# Reshaping a nanobody's interface with a glyoxalase

The target is a glyoxalase from an Oscillospiraceae bacterium: MRLKNILIVVKDIEKSRKFCHDLFGIDLVLDNDGNMILTEGLVLQDEKIWKSFLDKDIVPKSDSCELYFEEQDIESFVEKLERLYPTIEYVNHFMTHSWGQRVIRFYDLDGNLIEVGTPM

The starting nanobody, numbered sequentially along its chain: EVQLVESGGGLVQPGGSLRLSCAASGFTFSNHAMSWVRQAPGKGLEWVSYITAYTGITNYADSVKGRFTISRDNSKNTLYLQMNSLRAEDTASYYCARAKYTPYEYDVWGQGTLVTVSS

In silico complex, binder last:
Amino acid sequence: MRLKNILIVVKDIEKSRKFCHDLFGIDLVLDNDGNMILTEGLVLQDEKIWKSFLDKDIVPKSDSCELYFEEQDIESFVEKLERLYPTIEYVNHFMTHSWGQRVIRFYDLDGNLIEVGTPM
Amino acid sequence: EVQLVESGGGLVQPGGSLRLSCAASGFTFSNHAMSWVRQAPGKGLEWVSYITAYTGITNYADSVKGRFTISRDNSKNTLYLQMNSLRAEDTASYYCARAKYTPYEYDVWGQGTLVTVSS
Repeated sequence: MRLKNILIVVKDIEKSRKFCHDLFGIDLVLDNDGNMILTEGLVLQDEKIWKSFLDKDIVPKSDSCELYFEEQDIESFVEKLERLYPTIEYVNHFMTHSWGQRVIRFYDLDGNLIEVGTPM
Repeated sequence: EVQLVESGGGLVQPGGSLRLSCAASGFTFSNHAMSWVRQAPGKGLEWVSYITAYTGITNYADSVKGRFTISRDNSKNTLYLQMNSLRAEDTASYYCARAKYTPYEYDVWGQGTLVTVSS
């Protein structure tokens, strides 16, 4: 058994594809009309379709999981983030762990939790 | 309760200066981008300026560039607008607003503070 994909639910799949490309350099692999498989095994799922499958409301900002990305130059990443997505909502600005790793946390366009940290 | 409270409005002569303040409470101010928006008497809303949450990237409407300066003090949960070289056309109610989807869309508003520039 292998972990194949991580799926996140999004309101506007094309905006989320652009967001992922702009910030993380990850790209479309397959567009299945309301379900996009991106590089790195990330899947974008249209929220309306997902609600119909689950018969449940989608809860933004649940904080029960996160996407984690590594970035060597985290300061330049934050400048790019705020230039391209000036209304991005943080969970925390820079936090430095006692071992020297620096991290930030923010929500994507749909309230999915993202962490970006320096390599360890 | 999420609140934005503006202050510092008043009557000023053309060419004068005024500093507006906006006190935020009930949310983590430092996590959000903020905007100033104004409404002249009998007119629609006009976006004035925004500032990003952490790096403090700013942007201004063309009508105020070079005269107005937006700033924030995250340690005091306060947004500012320094208005210099004021003109009669700057007469408006000025609102502090929390940006949501774009810098021009807002989910929390203040009550407004009136700025009157009279010759």

Every structure and effect here rests on a computer model's assessment of the interface, not on measurement.

## CDR2 and the target's Glu82 and Pro86

Round 1 tries T52D+Y54R, and predicted affinity falls sharply. In the starting binder, Thr52 hydrogen-bonds to the target's Glu82, while Tyr54 rests against target Val78, Tyr90, His93 and Phe94. The variant cannot be placed reliably. An acid beside Glu82 and a charge in a largely hydrophobic patch are both plausible causes. The starting design remains the baseline, the design each round builds on until a better one replaces it.

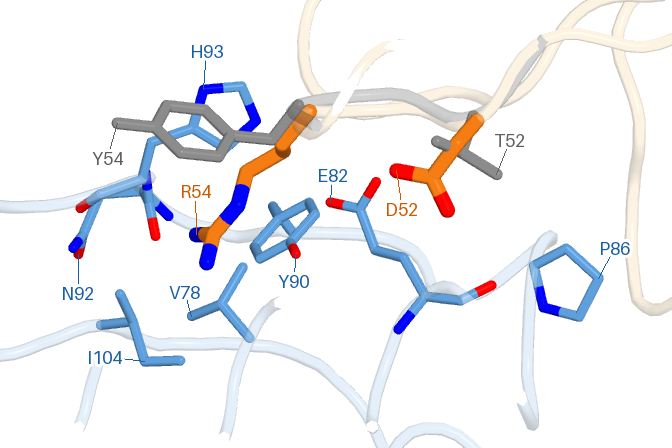
T52D+Y54R laid onto the earlier pose near Glu82, Tyr90 and His93, with old side chains gray, new ones orange and target residues blue. The close-ups each come from a single predicted structure, whose polar contacts are dashed; a bond that most other predictions lack is treated as absent in the text.

With Y50L in round 2, the nanobody ends up binding better in the model. Both side chains lie against the target's Pro86, so the contact changes occur elsewhere. Binder Tyr101 gains packing with target Lys61 and Tyr107, and binder Pro103 trades target Thr87 for Leu109, although binder Asn31 and Tyr101 each lose a hydrogen bond. The smaller leucine may let CDR3 settle differently. Y50L joins the baseline.

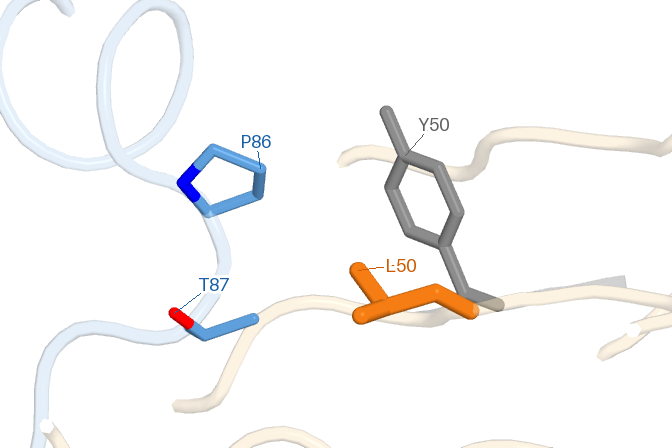
Y50L beside the target's Pro86 and Thr87.

## The loops facing target His93 and Thr87

In round 3, S30N+Y54T is expected to leave binding about as it is. Binder Asn30 keeps the backbone hydrogen bond to target His93. Thr54 gives up the ring's packing against target Tyr90 and Phe94 but adds hydrogen bonds to Glu82 and His93, perhaps an even trade. Neither substitution is kept.

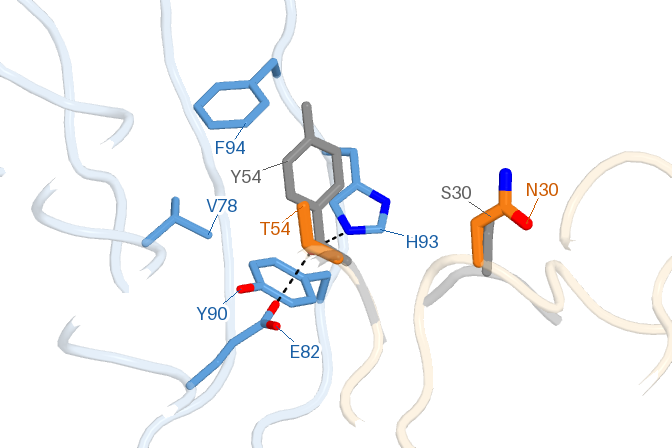
S30N+Y54T with target Val78, Glu82, Tyr90, His93 and Phe94.

For G56K+K100L in round 4, predicted affinity is essentially unaltered. Binder position 56 only grazes target Glu82, before and after. Position 100 brushes target Thr87, and as leucine also Glu89. Both side chains seem too peripheral to matter much, and the baseline stands.

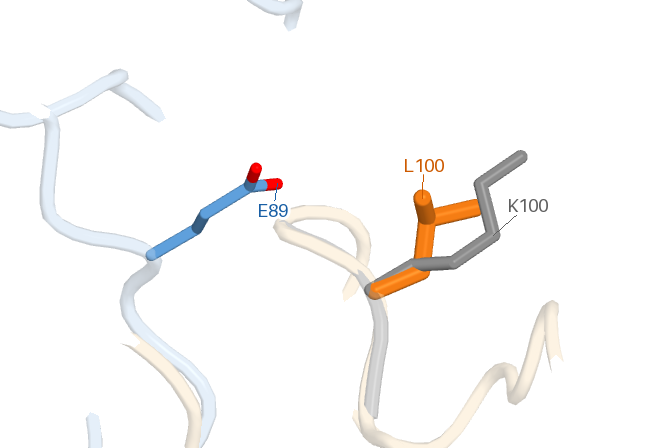
K100L near the target's Glu89.

The verdict on Y101N in round 5 is that modelled binding is largely unaffected. The binder's tyrosine spreads across target Lys61, Tyr107, Leu109, Asp110 and Gly111. Asparagine instead touches target Ile88 and hydrogen-bonds to the backbone of Asp108, while the binder's backbone at 100 and 101 bonds to target Thr87. Polar contacts apparently compensate for the lost ring, but the baseline keeps Tyr101.

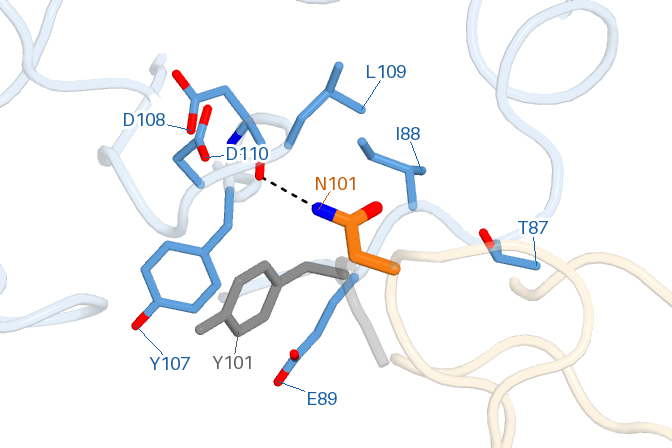
Y101N among target Thr87, Ile88, Tyr107 and Asp108.

Round 6, S30D+Y54V, gives a better predicted binder. Asp30 keeps the backbone bond to target His93 and adds packing and a side-chain hydrogen bond there, a natural role for a carboxylate beside histidine. Val54 reaches the same hydrophobic patch as tyrosine with much less bulk, and binder Thr55 now touches target Val78. Either substitution could account for the gain, and both are carried forward.

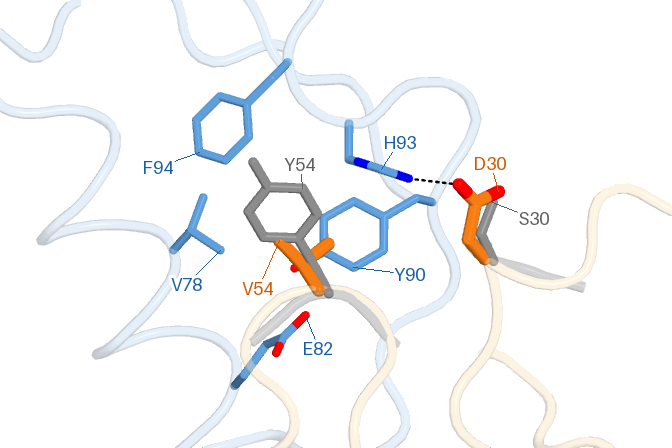
S30D+Y54V with target Val78, Tyr90, His93 and Phe94.

## CDR2 and CDR1 along the target's helix and strand

Round 7 brings L50D+T52G, and predicted affinity worsens greatly. Glycine has no side chain, so the binder loses Thr52's hydrogen bond to target Glu82 and most of its contact with Glu82 and Pro86. Asp50, like the leucine it replaces, only skims target Pro86, but puts a charge beside that nonpolar ring. New hydrogen bonds from CDR3 apparently cannot compensate, and the pair is dropped.

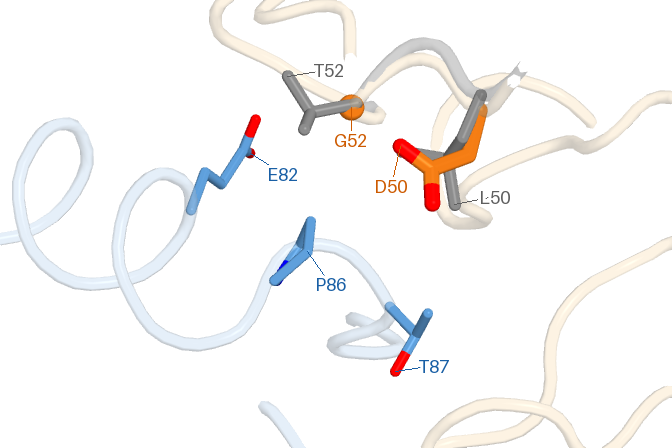
L50D+T52G facing target Glu82, Pro86 and Thr87.

As for D30V+N31S in round 8, the nanobody is predicted to bind worse. The binder's backbone bonds to target His93 and Tyr90 survive. However, Val30 cannot offer His93 a side-chain hydrogen bond, and the shorter Ser31 loses Asn31's bond to the backbone of target Val91. These losses together may explain the decline, and the baseline is unchanged.

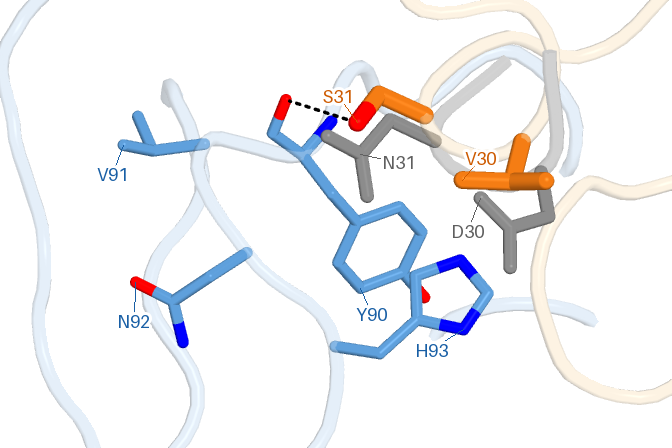
D30V+N31S along target Tyr90, Val91, Asn92 and His93.

In round 9, F29I+V54S is expected to weaken binding severely. Ser54 hydrogen-bonds to target His93, but of valine's packing partners it keeps only Tyr90. Binder Asp30 loses its side-chain bond to His93, and binder Asn31 switches from target Val91 to His93. Position 29 makes no lasting target contact in either form, though it may support the shape of CDR1 from within. Both substitutions are discarded.

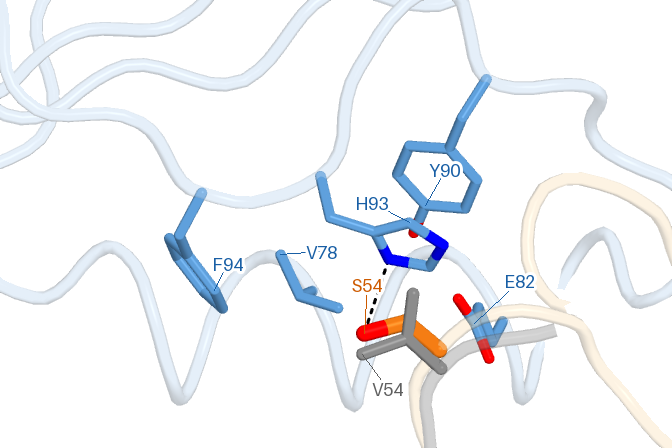
V54S with target Val78, Glu82, Tyr90, His93 and Phe94.

## The centre and rim of the binding site

T55Y+Y101F, in round 10, leaves predicted affinity compromised. Tyr55 reaches the backbone of target Glu75 but sacrifices threonine's side-chain bond to Glu82. Phe101 preserves the aromatic packing and adds target Pro60, yet loses a backbone hydrogen bond to Glu89. The new contacts seem not to repay the lost ones, so the baseline holds.

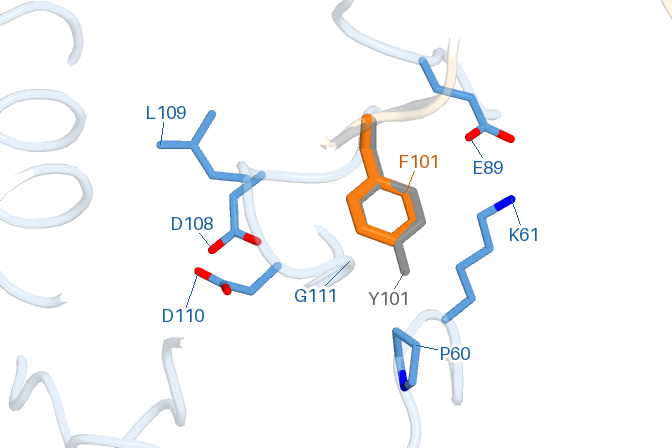
Y101F against target Pro60, Lys61, Glu89 and Leu109.

The bottom line on D30E+A33L in round 11 is far poorer predicted binding. No trustworthy pose emerges, so the new contacts are unknown. In the baseline, the binder's small Ala33 sits against target Thr87, where leucine may not fit. The longer Glu30 might also meet target His93 less well than aspartate does. Neither is retained.

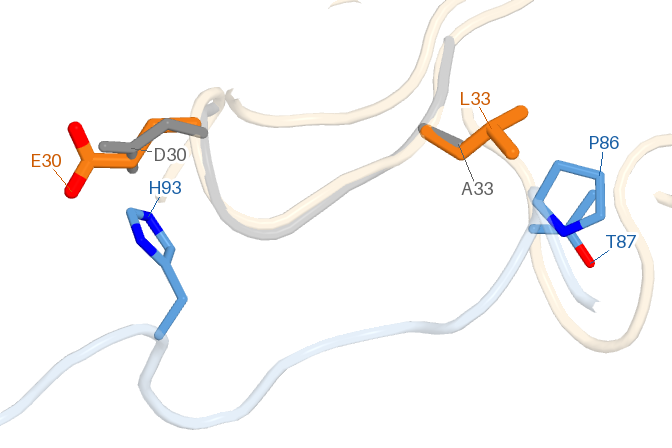
D30E+A33L laid onto the earlier pose near target Pro86, Thr87 and His93.

Round 12, D30Q+I57A, yields no real change in computed binding. Gln30 keeps the packing and backbone bond with target His93 without the side-chain bond, and Ala57 gives up isoleucine's contact with target Glu82 and Arg83. This suggests that neither the charge at 30 nor the bulk at 57 is essential. The baseline stays.

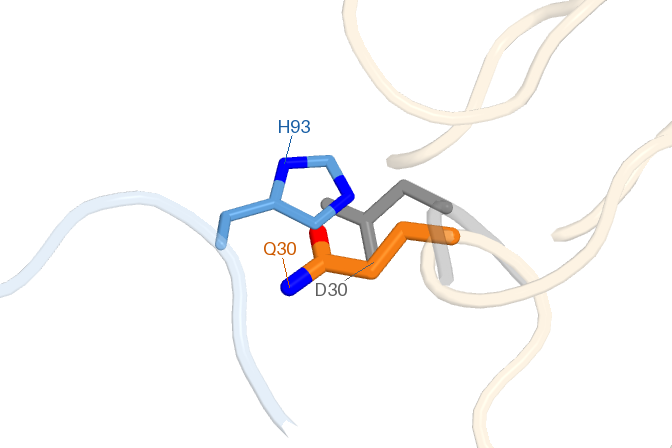
D30Q beside the target's His93.

## The CDR2 tip and its surroundings

Round 13 tests A53K+Y101P, and predicted affinity drops steeply. Binder Ala53 nestles against target Tyr90, possibly leaving no room for a long, charged lysine. Proline removes the aromatic ring at 101 and restricts the CDR3 backbone. Without a dependable pose for the variant, both explanations are conjecture, and the pair is set aside.

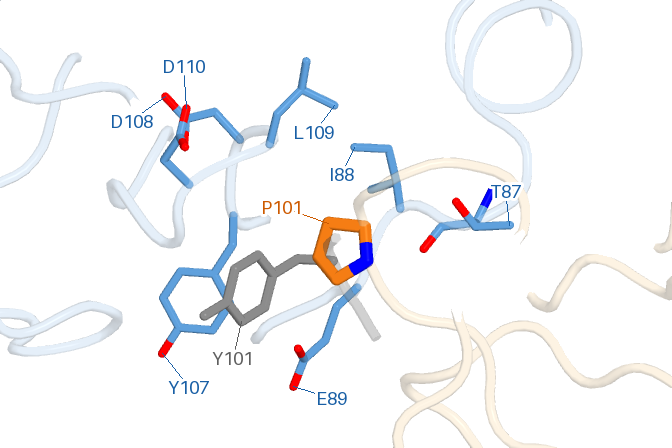
Y101P with target Thr87, Glu89, Tyr107 and Leu109.

With A53R+T55V in round 14, the nanobody ends up binding far worse in the model, and its placement is again uncertain. Arginine puts another long cation where alanine meets target Tyr90. Valine matches the shape of binder Thr55 but lacks the hydroxyl that bonds to target Glu82. Either could be responsible, and neither is kept.

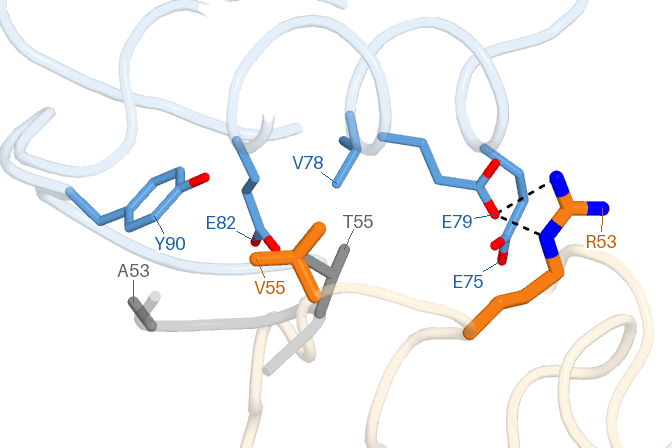
A53R+T55V near target Val78, Glu79, Glu82 and Tyr90.

In round 15, V54I+T55D is expected to weaken binding. Ile54 retains most of valine's packing but misses target Phe94. Asp55 replaces a hydrogen-bond donor with a negative charge close to target Glu82, so repulsion is a likely contributor. Nearby, binder Asn31 takes over from Asp30's side chain in bonding to target His93. The baseline is unchanged.

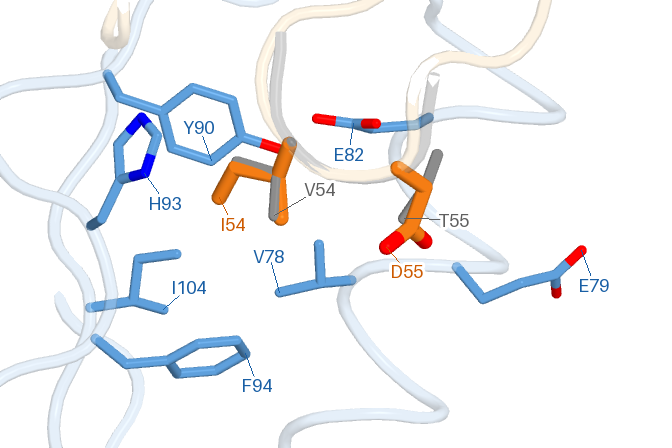
V54I+T55D with target Val78, Glu82, His93 and Phe94.

## CDR3 between target Thr87 and Leu109

For Y101L in round 16, predicted affinity is badly compromised. Leucine trades tyrosine's broad packing for contact with just Ile88 and Leu109 of the target. The binder's backbone bonds to target Thr87, as it does with Asn101, but leucine's side chain cannot hydrogen-bond. Having neither a broad ring nor a polar group may be the problem, and the substitution is dropped.

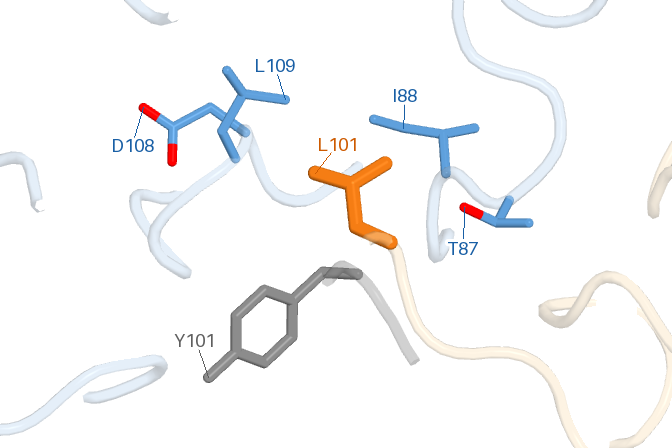
Y101L near target Thr87, Ile88, Asp108 and Leu109, with the old binder laid onto the new pose.

The verdict on Y101S+Y104G in round 17 is improved predicted binding. Ser101 gives up the ring's contacts, touches target Ile88 and hydrogen-bonds to the backbones of target Glu89 and Tyr107. The binder's backbone at 100 and 101 bonds to target Thr87, and binder Thr102 bonds to the backbone of target Leu109.

Binder Tyr104 only grazes target Thr87, and Gly104 makes no lasting contact, though its flexibility may help the loop settle. The gain comes even though binder Pro103 leaves target Leu109 and binder Asp107 approaches the like-charged target Glu89. Neither substitution can take sole credit, and both enter the baseline.

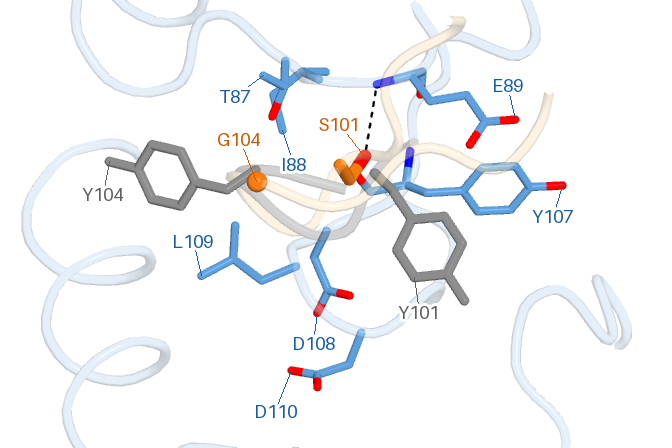
Y101S+Y104G with target Thr87, Ile88, Glu89, Tyr107 and Leu109.

## The whole interface

The best design carries S30D+Y50L+Y54V+Y101S+Y104G. It is predicted to bind far better than the starting nanobody, with a confidently modelled interface.

Its sequence is: EVQLVESGGGLVQPGGSLRLSCAASGFTFDNHAMSWVRQAPGKGLEWVSLITAVTGITNYADSVKGRFTISRDNSKNTLYLQMNSLRAEDTASYYCARAKSTPGEYDVWGQGTLVTVSS

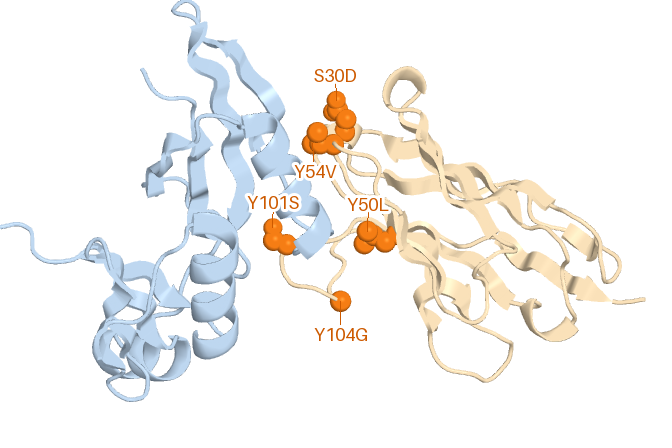
The final complex, with the target pale blue, the binder pale orange and side chains that differ from the start as orange spheres.

The predictions favor a compact CDR2. Binder Thr52 and Thr55 offer hydroxyls to target Glu82, Ala53 fits against target Tyr90, and Val54 covers the patch around target Val78, Tyr90 and His93. Leucine is preferred to tyrosine at binder position 50, the only gain traced to a single substitution.

In CDR1, they favor a polar residue such as aspartate at 30 facing target His93, although its side-chain bond is absent from the final model. Binder Asn31 bonds to the target's backbone, and position 33 stays small. In CDR3, they favor Ser101 paired with Gly104, in a loop held largely by hydrogen bonds involving backbone atoms. Binder positions 56, 57 and 100 appear tolerant.

The predictions disfavor leucine at binder position 101. On the less certain evidence of paired substitutions, they also argue against bulk at 33 or 53, serine or arginine at 54, and any loss of the hydroxyls at 52 and 55, including swaps that put an acid beside the target's Glu82.